# Recognition of Thauera CcmA by a minibinder

A lone tryptophan marked the site on the cell shape determination protein CcmA from Thauera. It lay in an N-terminal loop leading into strands rich in leucine and isoleucine. None of the binders described here was made or assayed, and all structures and binding effects are predictions.

Target sequence: MTQYQDWEAGSLIIGEGVRLNGKIEAPGTVLVNGAIDGDISAQDIRIGASGRVSGSLSGQNIDLAGQAGQSIAAVKHLVIRSGATVTGNIKYQTIEIESGARIEGSLESNDRVERPKASNLMRG

Starting binder sequence: SSIILNVKVGDIKMSLDLTEEKQVLEFFVADEKDGKKYHERLTITREGDEVNPDLEVLKEIPLN

Backbone model:
């Protein structure tokens, strides 16, 4: 059954085939099925299977099914789906990684709100 | 070569460096004056140095 998808106010959908460079700030959900080079800041960020972001993602909850890097900061929860490729500096409070996900880089858990751990060991 | 487009739709802000001839984005934006939410489509076309943004209301949705 095909149903109309209703998103909360303040949400943005970037369709397949769209290529953007720049900076995006939204209070709701940003869904990326296209390609973005730059920064995204939102409450929730979802990168679809066809989506690709090169740059920084900052949000409360981040869900990755496509390609993402270079910096990913989920204040609360990060999901990395099967088939996803994620690179760079990855920060989260909690994380879920599905079998088949590819991750290259540094992972830093901030299981306490607003207190980043010293990650000097991840310098390289 | 680089054309910067600043977009503000409700509380959504974007600063886009346009390199493609056509981009299509969709927004969900609340209008507090009439108590409705709007699903809108922004089509950005570029022909040479001309940038033509076009915002189209796709659907009016009662706020839940």
């Amino acid at each position: 059954m095909t149903q109309y998808q209703d998103w909360e106010a303040g949400s943005l959908i970037i369709g397949e085939g769209v290529r953007l460079n720049g900076k995006i700030e939204a209070p709701g959900t940003v869904l990326v099925n296209g390609a973005i080079d730059g920064d995204i800041s939102a409450q929730d960020i979802r990168i679809g299977a066809s989506g690709r972001v090169s740059g920084s993602l900052s949000g409360q909850n981040i869900d990755l099914a496509g390609q993402a890097g270079q910096s990913i900061a989920a204040v609360k929860h990060l999901v990395i789906r099967s088939g996803a490729t994620v690179t760079g500096n990855i920060k989260y409070q909690t994380i879920e990684i599905e079998s088949g996900a590819r991750i290259e880089g540094s992972l830093e858990s901030n299981d306490r709100v607003e207190r980043p751990k010293a990650s000097n060991l991840m310098r390289g | 070569s680089s054309i910067i487009l600043n977009v503000k739709v409700g509380d959504i802000k974007m600063s886009l460096d346009l390199t493609e001839e056509k981009q299509v984005l969709e927004f969900f934006v609340a209008d507090e004056k009439d108590g409705k939410k709007y699903h809108e489509r922004l089509t950005i076309t570029r022909e040479g140095d001309e940038v033509n943004p076009d915002l189209e209301v796709l659907k009016e949705i009662p706020l839940n």

Binder strands 2 and 3 paired with the target's backbone, while strands 4 and 5 met its N-terminal loop. Each mutant was built from, and compared with, the best binder so far, called the parent sequence.

## Mutant 1

Strand 3 received glutamine 23 to arginine, glutamate 26 to aspartate and alanine 30 to valine. The glutamine had contacted target Val18, Arg19 and Leu20, the glutamate had paired with Ile13, and the alanine had grazed Ala9. The substitutions greatly reduced predicted affinity. No reliable binding geometry emerged, and no single mutation could be blamed.

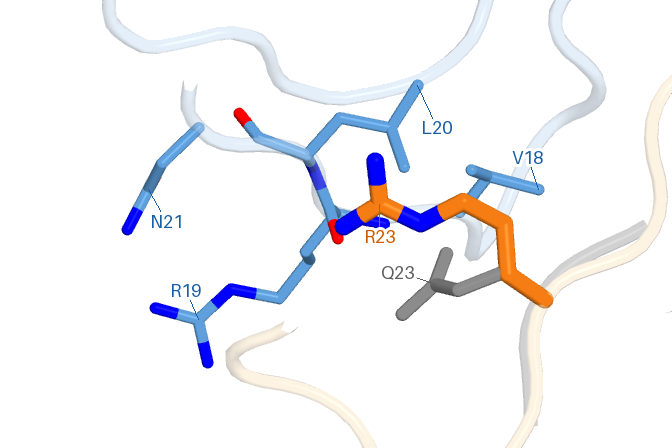
Glutamine 23 (gray) to arginine (orange), overlaid on the parent pose beside target Val18, Arg19 and Leu20 (blue). In every panel, a dashed line is a polar contact in that particular model; some don't hold up in repeat predictions, and the text doesn't count them.

## Mutant 2

Lysine 13 to asparagine accompanied phenylalanine 28 to aspartate and lysine 59 to tryptophan. The lysines had met target Glu25 and Tyr4 respectively, and the phenylalanine had rested against Asp6, Trp7 and Ser11. Relative to the parent sequence, modelled binding deteriorated sharply. The binder could not be placed with confidence, perhaps partly because a carboxylate had replaced a ring beside the target's acidic Asp6.

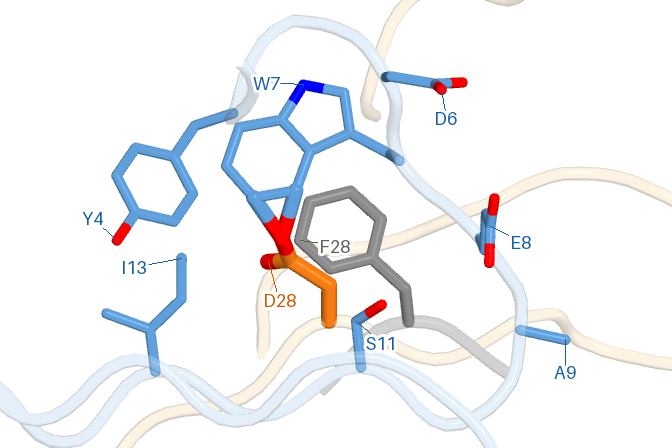
Phenylalanine 28 to aspartate, with target Asp6, Trp7 and Ser11.

## Mutant 3

Phenylalanine 28 to asparagine, made alone, removed the same strand 3 ring from target Asp6, Trp7 and Ser11. Recognition of the target was expected to deteriorate. The complex was left undefined, suggesting that a small amide could not replace the ring's broad packing surface.

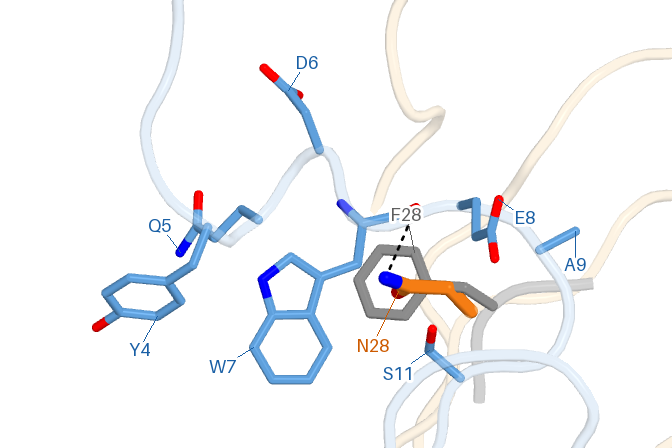
Phenylalanine 28 to asparagine, with target Tyr4, Asp6, Trp7 and Ser11.

## Mutant 4

Leucine 16 to glutamate, on strand 2 against target Leu20, joined phenylalanine 28 to isoleucine beside target Trp7. With both in place, the binder was predicted to fall far short of the parent sequence. Its position became uncertain. A charge beside target Leu20 was plausibly costly, although its effect was not isolated.

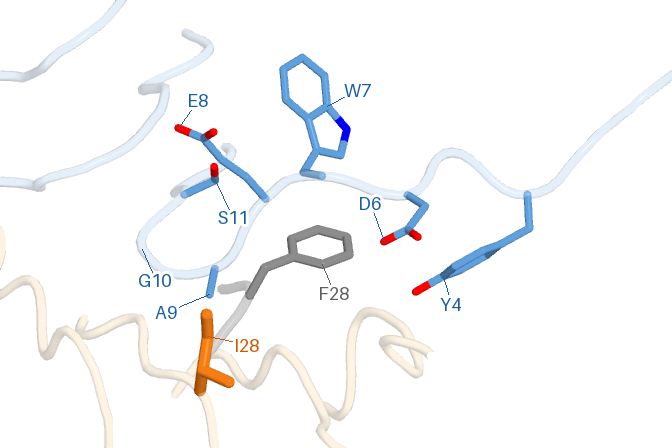
Phenylalanine 28 to isoleucine, overlaid on the parent pose near target Asp6, Trp7 and Ser11.

## Mutant 5

Phenylalanine 28 to tyrosine and lysine 37 to tyrosine both faced the target's N-terminal loop. The lysine, on strand 4, had formed a salt bridge with target Asp6 and a hydrogen bond to the Trp7 backbone. For computed binding, the pair was harmful. No dependable complex resulted, possibly because a rigid phenol could not reproduce the lysine's polar contacts.

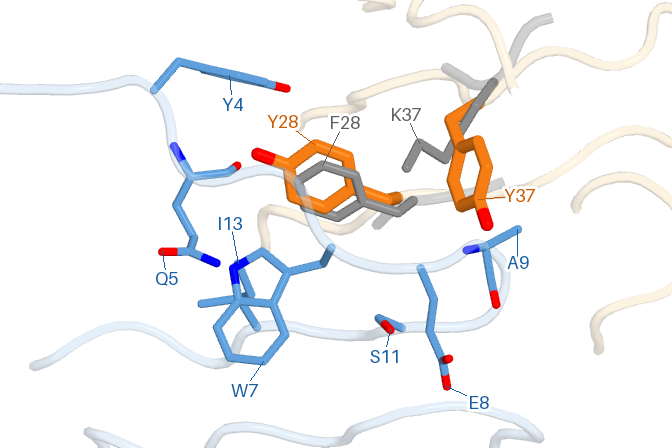
Phenylalanine 28 and lysine 37 to tyrosine, overlaid on the parent pose near target Tyr4, Trp7 and Ala9.

## Mutant 6

Methionine 14 to tyrosine came with glutamine 23 to phenylalanine and glutamate 26 to isoleucine. The methionine, on strand 2, had nestled against target Leu12 and Ile24, the glutamine had bonded to the Arg19 backbone, and the glutamate had paired with Ile13. These substitutions strongly reduced modelled affinity and left the orientation unresolved. An aromatic ring may have fitted poorly where flexible methionine had sat.

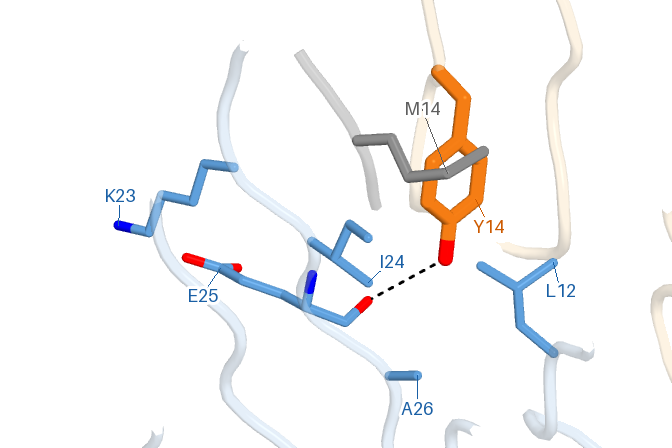
Methionine 14 to tyrosine, with target Leu12 and Ile24.

## Mutant 7

Tyrosine 38 to lysine altered a strand 4 residue that had no persistent target contact. Relative to the parent sequence, predicted binding improved greatly, and the mutation was carried forward.

The lysine made no lasting contact either, but the binder shifted. Its Phe27 gained target Ile14 and Leu20, its Leu25 left Ile14, and its Phe28 gave up target Gly10 to take over backbone pairing with Ile13 from binder Glu26. The benefit was presumably indirect, and the contacts did not explain how the lysine caused it.

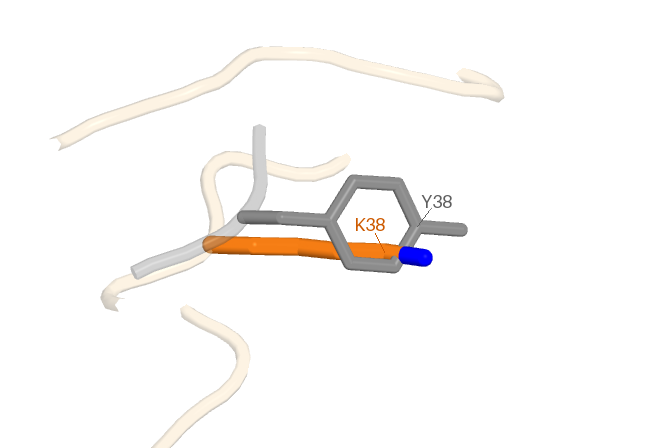
Tyrosine 38 to lysine, with no target residue near enough to draw.

## Mutant 8

Isoleucine 12 to asparagine changed a strand 2 residue lodged against target Gly10, Ser11, Leu12 and Ala26. Recognition was expected to deteriorate severely. No credible arrangement remained. Because the two side chains are similar in size, the likely cost was placing a polar amide against a largely nonpolar patch.

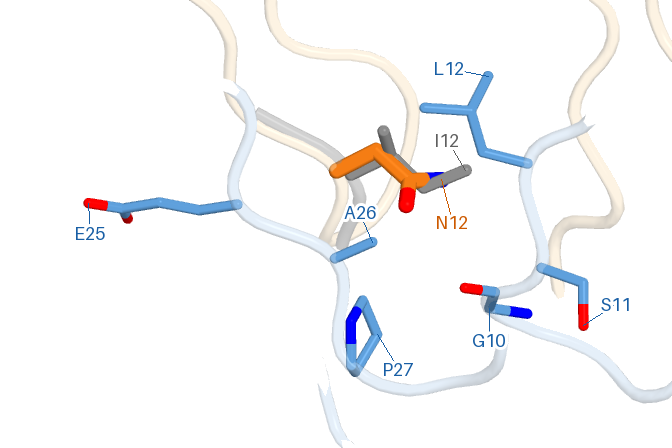
Isoleucine 12 to asparagine, with target Gly10, Ser11, Leu12 and Ala26.

## Mutant 9

Valine 29 to threonine was combined with lysine 59 to asparagine. The valine had brushed target Ser11 and Leu12, while the lysine now lacked a steady partner. With these in place, the modelled binder appeared to underperform the parent sequence by a wide margin.

The threonine grazed target Ala9 and Gly10. Pairing with target Ile13 reverted to binder Glu26, and binder Phe27 lost target Ile14 and Leu20, suggesting that the earlier shift had been undone.

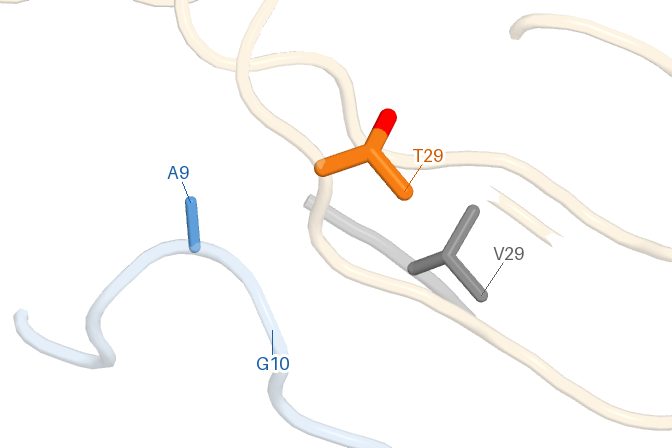
Valine 29 to threonine near target Ala9 and Gly10, with the parent overlaid on the new pose.

## Mutant 10

Phenylalanine 28 to isoleucine was made alone, at a residue that now paired with and leaned on target Ile13. For predicted binding, it was harmful. The isoleucine touched target Tyr4, Trp7 and Ser11 and paired with Gly10 and Ser11. These gains apparently did not repay the packing lost by binder Phe27 on target Ile14 and Leu20, and by binder Ile12 on target Leu12.

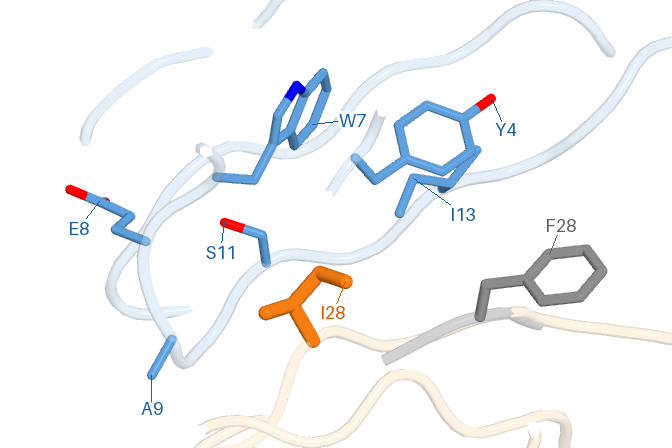
Phenylalanine 28 to isoleucine near target Tyr4, Trp7 and Ile13, with the parent overlaid on the new pose.

## Mutant 11

Serine 15 to aspartate accompanied lysine 37 to valine. The serine had paired with target Lys23, and the lysine had lain against Trp7, bonding to its backbone. The substitutions greatly reduced computed affinity, leaving no well-defined complex. Aspartate is a poor strand former and valine has no side-chain hydrogen-bond donor, so either could have contributed.

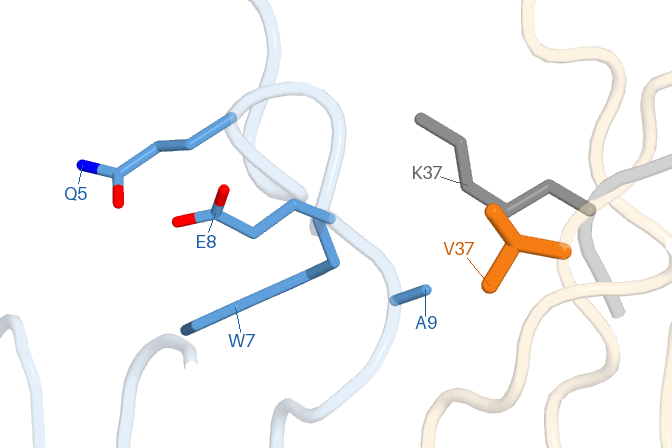
Lysine 37 to valine, with target Gln5, Trp7, Glu8 and Ala9.

## Mutant 12

Strand 3 received glutamine 23 to methionine, leucine 25 to phenylalanine and valine 29 to aspartate. The leucine had pressed against target Leu20, whereas the glutamine had only skimmed Arg19, and the valine Ser11 and Leu12. Modelled binding deteriorated steeply from that of the parent sequence. Placement was unreliable, perhaps through crowding at target Leu20 or a charge near Leu12.

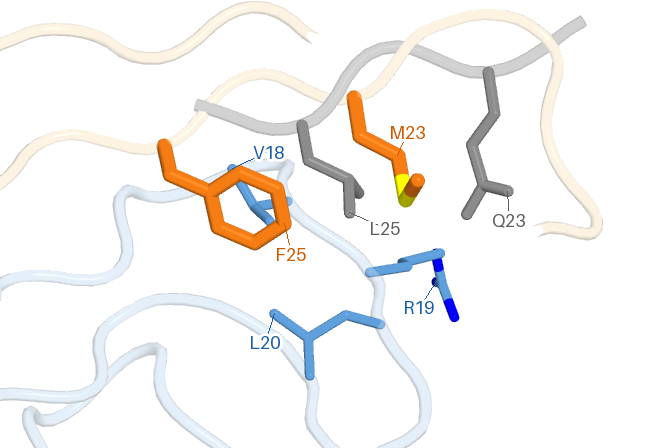
Leucine 25 to phenylalanine and glutamine 23 to methionine, overlaid on the parent pose beside target Val18, Arg19 and Leu20.

## Mutant 13

Lysine 37 to isoleucine changed only the residue bonded to the target's Trp7 backbone. Recognition was predicted to deteriorate greatly, and no settled geometry was found. As with tyrosine and valine here, the replacement probably lacked the flexible reach and charged amine suited to the loop's carbonyl groups.

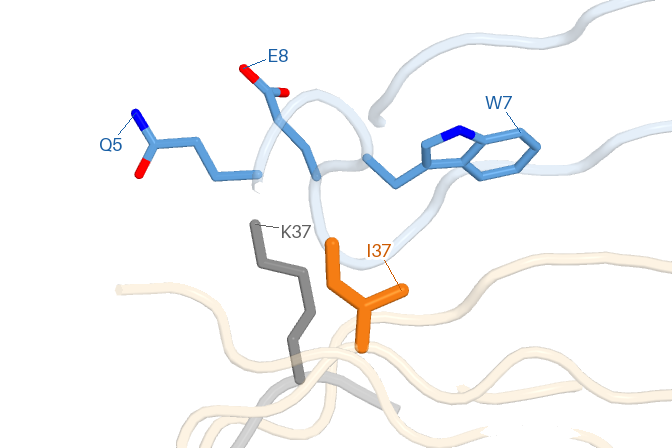
Lysine 37 to isoleucine, overlaid on the parent pose near target Gln5, Trp7 and Glu8.

## Mutant 14

Phenylalanine 27 to valine, phenylalanine 28 to isoleucine and lysine 59 to glutamate came together. The first ring had covered target Leu12, Ile14 and Leu20, the second had met Ile13, and the lysine had no regular partner. With all three in place, the binder was predicted to outbind the parent sequence, and replaced it.

The binder shifted again. Its Val27 only skimmed the target, but its Leu25 now spanned target Leu12, Ile14 and Leu20. Binder Ile28 contacted target Tyr4, Ser11 and Ile13 and paired with Gly10 and Ser11, while binder Glu59 reached target Thr2. Since the isoleucine alone had been unfavorable, the gain seemed to require one or both companions.

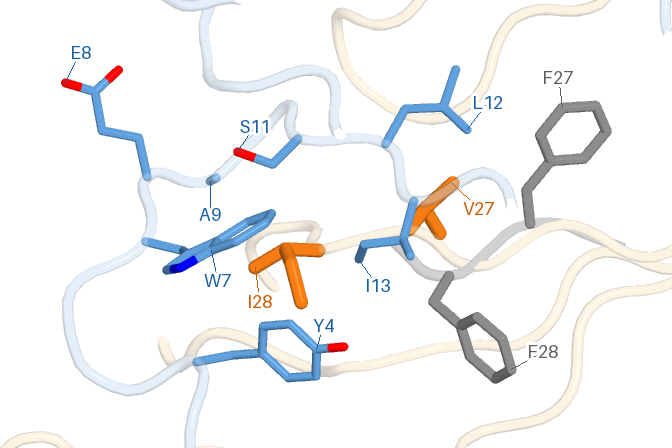
Phenylalanine 28 to isoleucine and phenylalanine 27 to valine near target Tyr4, Ser11, Leu12 and Ile13, with the parent overlaid on the new pose.

## Mutant 15

Serine 15 to glutamate was combined with proline 53 to valine. The serine had paired with target Lys23, and the proline, on strand 5, had made no sustained contact. For computed binding, the pair was beneficial, and both mutations were kept.

The contacts were unchanged and offered no explanation. Glutamate may have complemented the charge of target Lys23, or valine may have steadied strand 5 by supplying the backbone amide hydrogen that proline lacks.

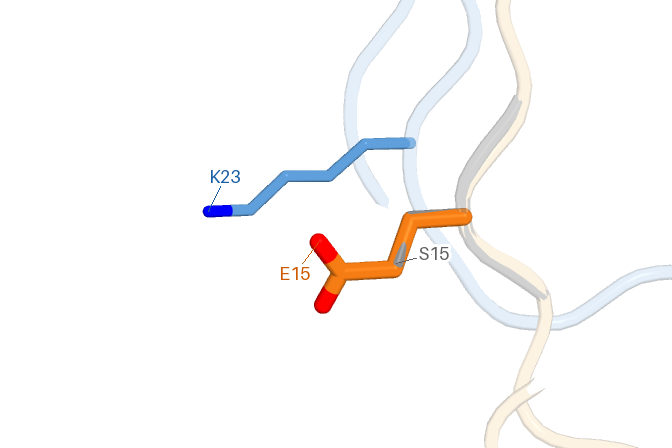
Serine 15 to glutamate, with target Lys23.

## Mutant 16

Aspartate 11 to tyrosine, in a loop against target Pro27, joined leucine 16 to valine, at a residue lightly touching target Leu20, Asn21 and Gly22. The substitutions sharply reduced predicted affinity. Both new residues kept similar partners, while binder Pro62 lost a hydrogen bond to target Gln5 and binder Glu59 gained one to Thr2. These small changes did not account for so large a decline.

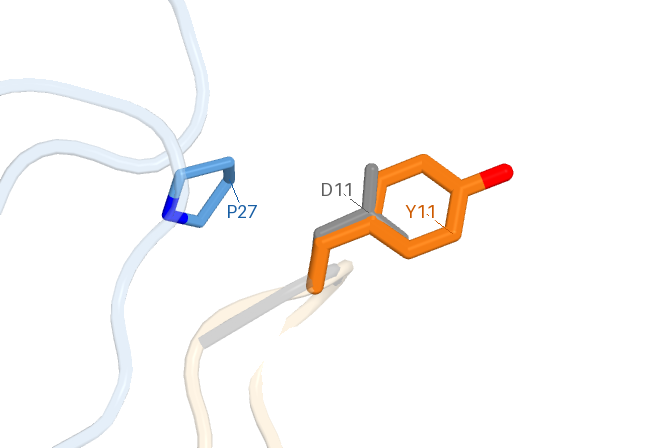
Aspartate 11 to tyrosine, with target Pro27.

## Mutant 17

Isoleucine 12 to alanine came with leucine 25 to lysine and lysine 37 to tyrosine. The isoleucine had met target Gly10, Ser11 and Ala26; the leucine, Leu12, Ile14 and Leu20; and the lysine, the Gln5 and Trp7 backbones. Relative to the parent sequence, modelled binding deteriorated severely. No trustworthy complex emerged, probably because two hydrophobic contacts and a polar anchor were disturbed together.

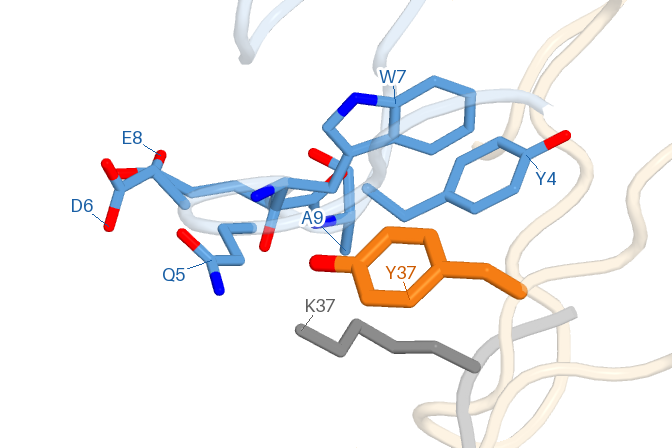
Lysine 37 to tyrosine, with target Gln5, Asp6, Trp7 and Ala9.

## Mutant 18

Valine 27 to phenylalanine accompanied glutamate 47 to aspartate and isoleucine 61 to valine. The original valine had grazed target Ser11 and Leu12, the glutamate had no stable contact, and the isoleucine had rested on Tyr4 and Gln5. Recognition was expected to deteriorate.

The restored ring met target Leu12, which binder Leu25 lost, and binder Val61 scarcely reached target Gln5. Competition for Leu12 or a looser hold on the loop could have been responsible.

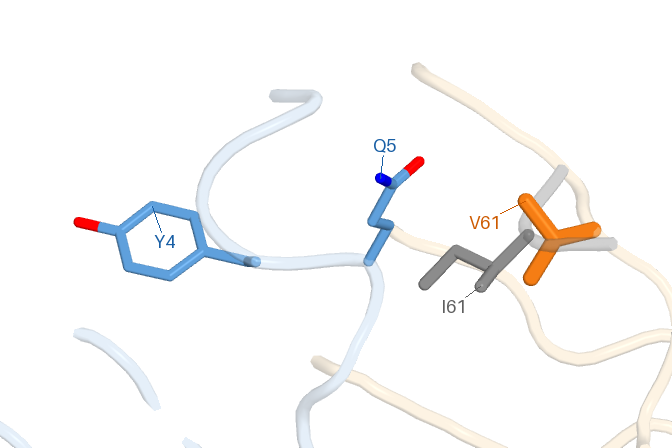
Isoleucine 61 to valine, with target Tyr4 and Gln5.

## What the target asked of a binder

Mutant 15 was the best design, with a confidently modelled interface and far better predicted binding than the start. It carried serine 15 to glutamate, phenylalanine 27 to valine, phenylalanine 28 to isoleucine, tyrosine 38 to lysine, proline 53 to valine and lysine 59 to glutamate.

Final binder sequence: SSIILNVKVGDIKMELDLTEEKQVLEVIVADEKDGKKKHERLTITREGDEVNVDLEVLEEIPLN

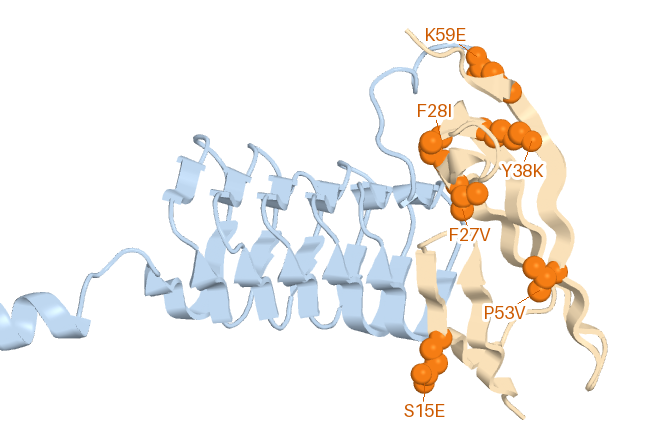
The final complex, with the target pale blue, the binder pale orange and the side chains that differ from the start as orange spheres.

The predictions favored backbone pairing along two binder strands: Lys13, Glu15 and Asp17 with target Glu25, Lys23 and Asn21, and binder Glu26 and Ile28 with target Ile13, Gly10 and Ser11. Nonpolar side chains at binder positions 12, 14 and 25 covered the target's hydrophobic strand residues. Binder Lys37 bonded to the backbone of the N-terminal loop, binder His39 and Ile61 lay against target Tyr4, and binder Glu20 formed a salt bridge with target Arg19.

At binder position 28, the models preferred a hydrophobic residue, with isoleucine favored only alongside Val27 and Glu59. They also preferred lysine to tyrosine at 38, outside the contact surface. They disfavored small polar residues at 12 and 28 and every tested replacement of Lys37. Charges at 16, 25 and 29 and aromatic rings at 11 and 14 also appeared best avoided, although that evidence came only from combined mutations.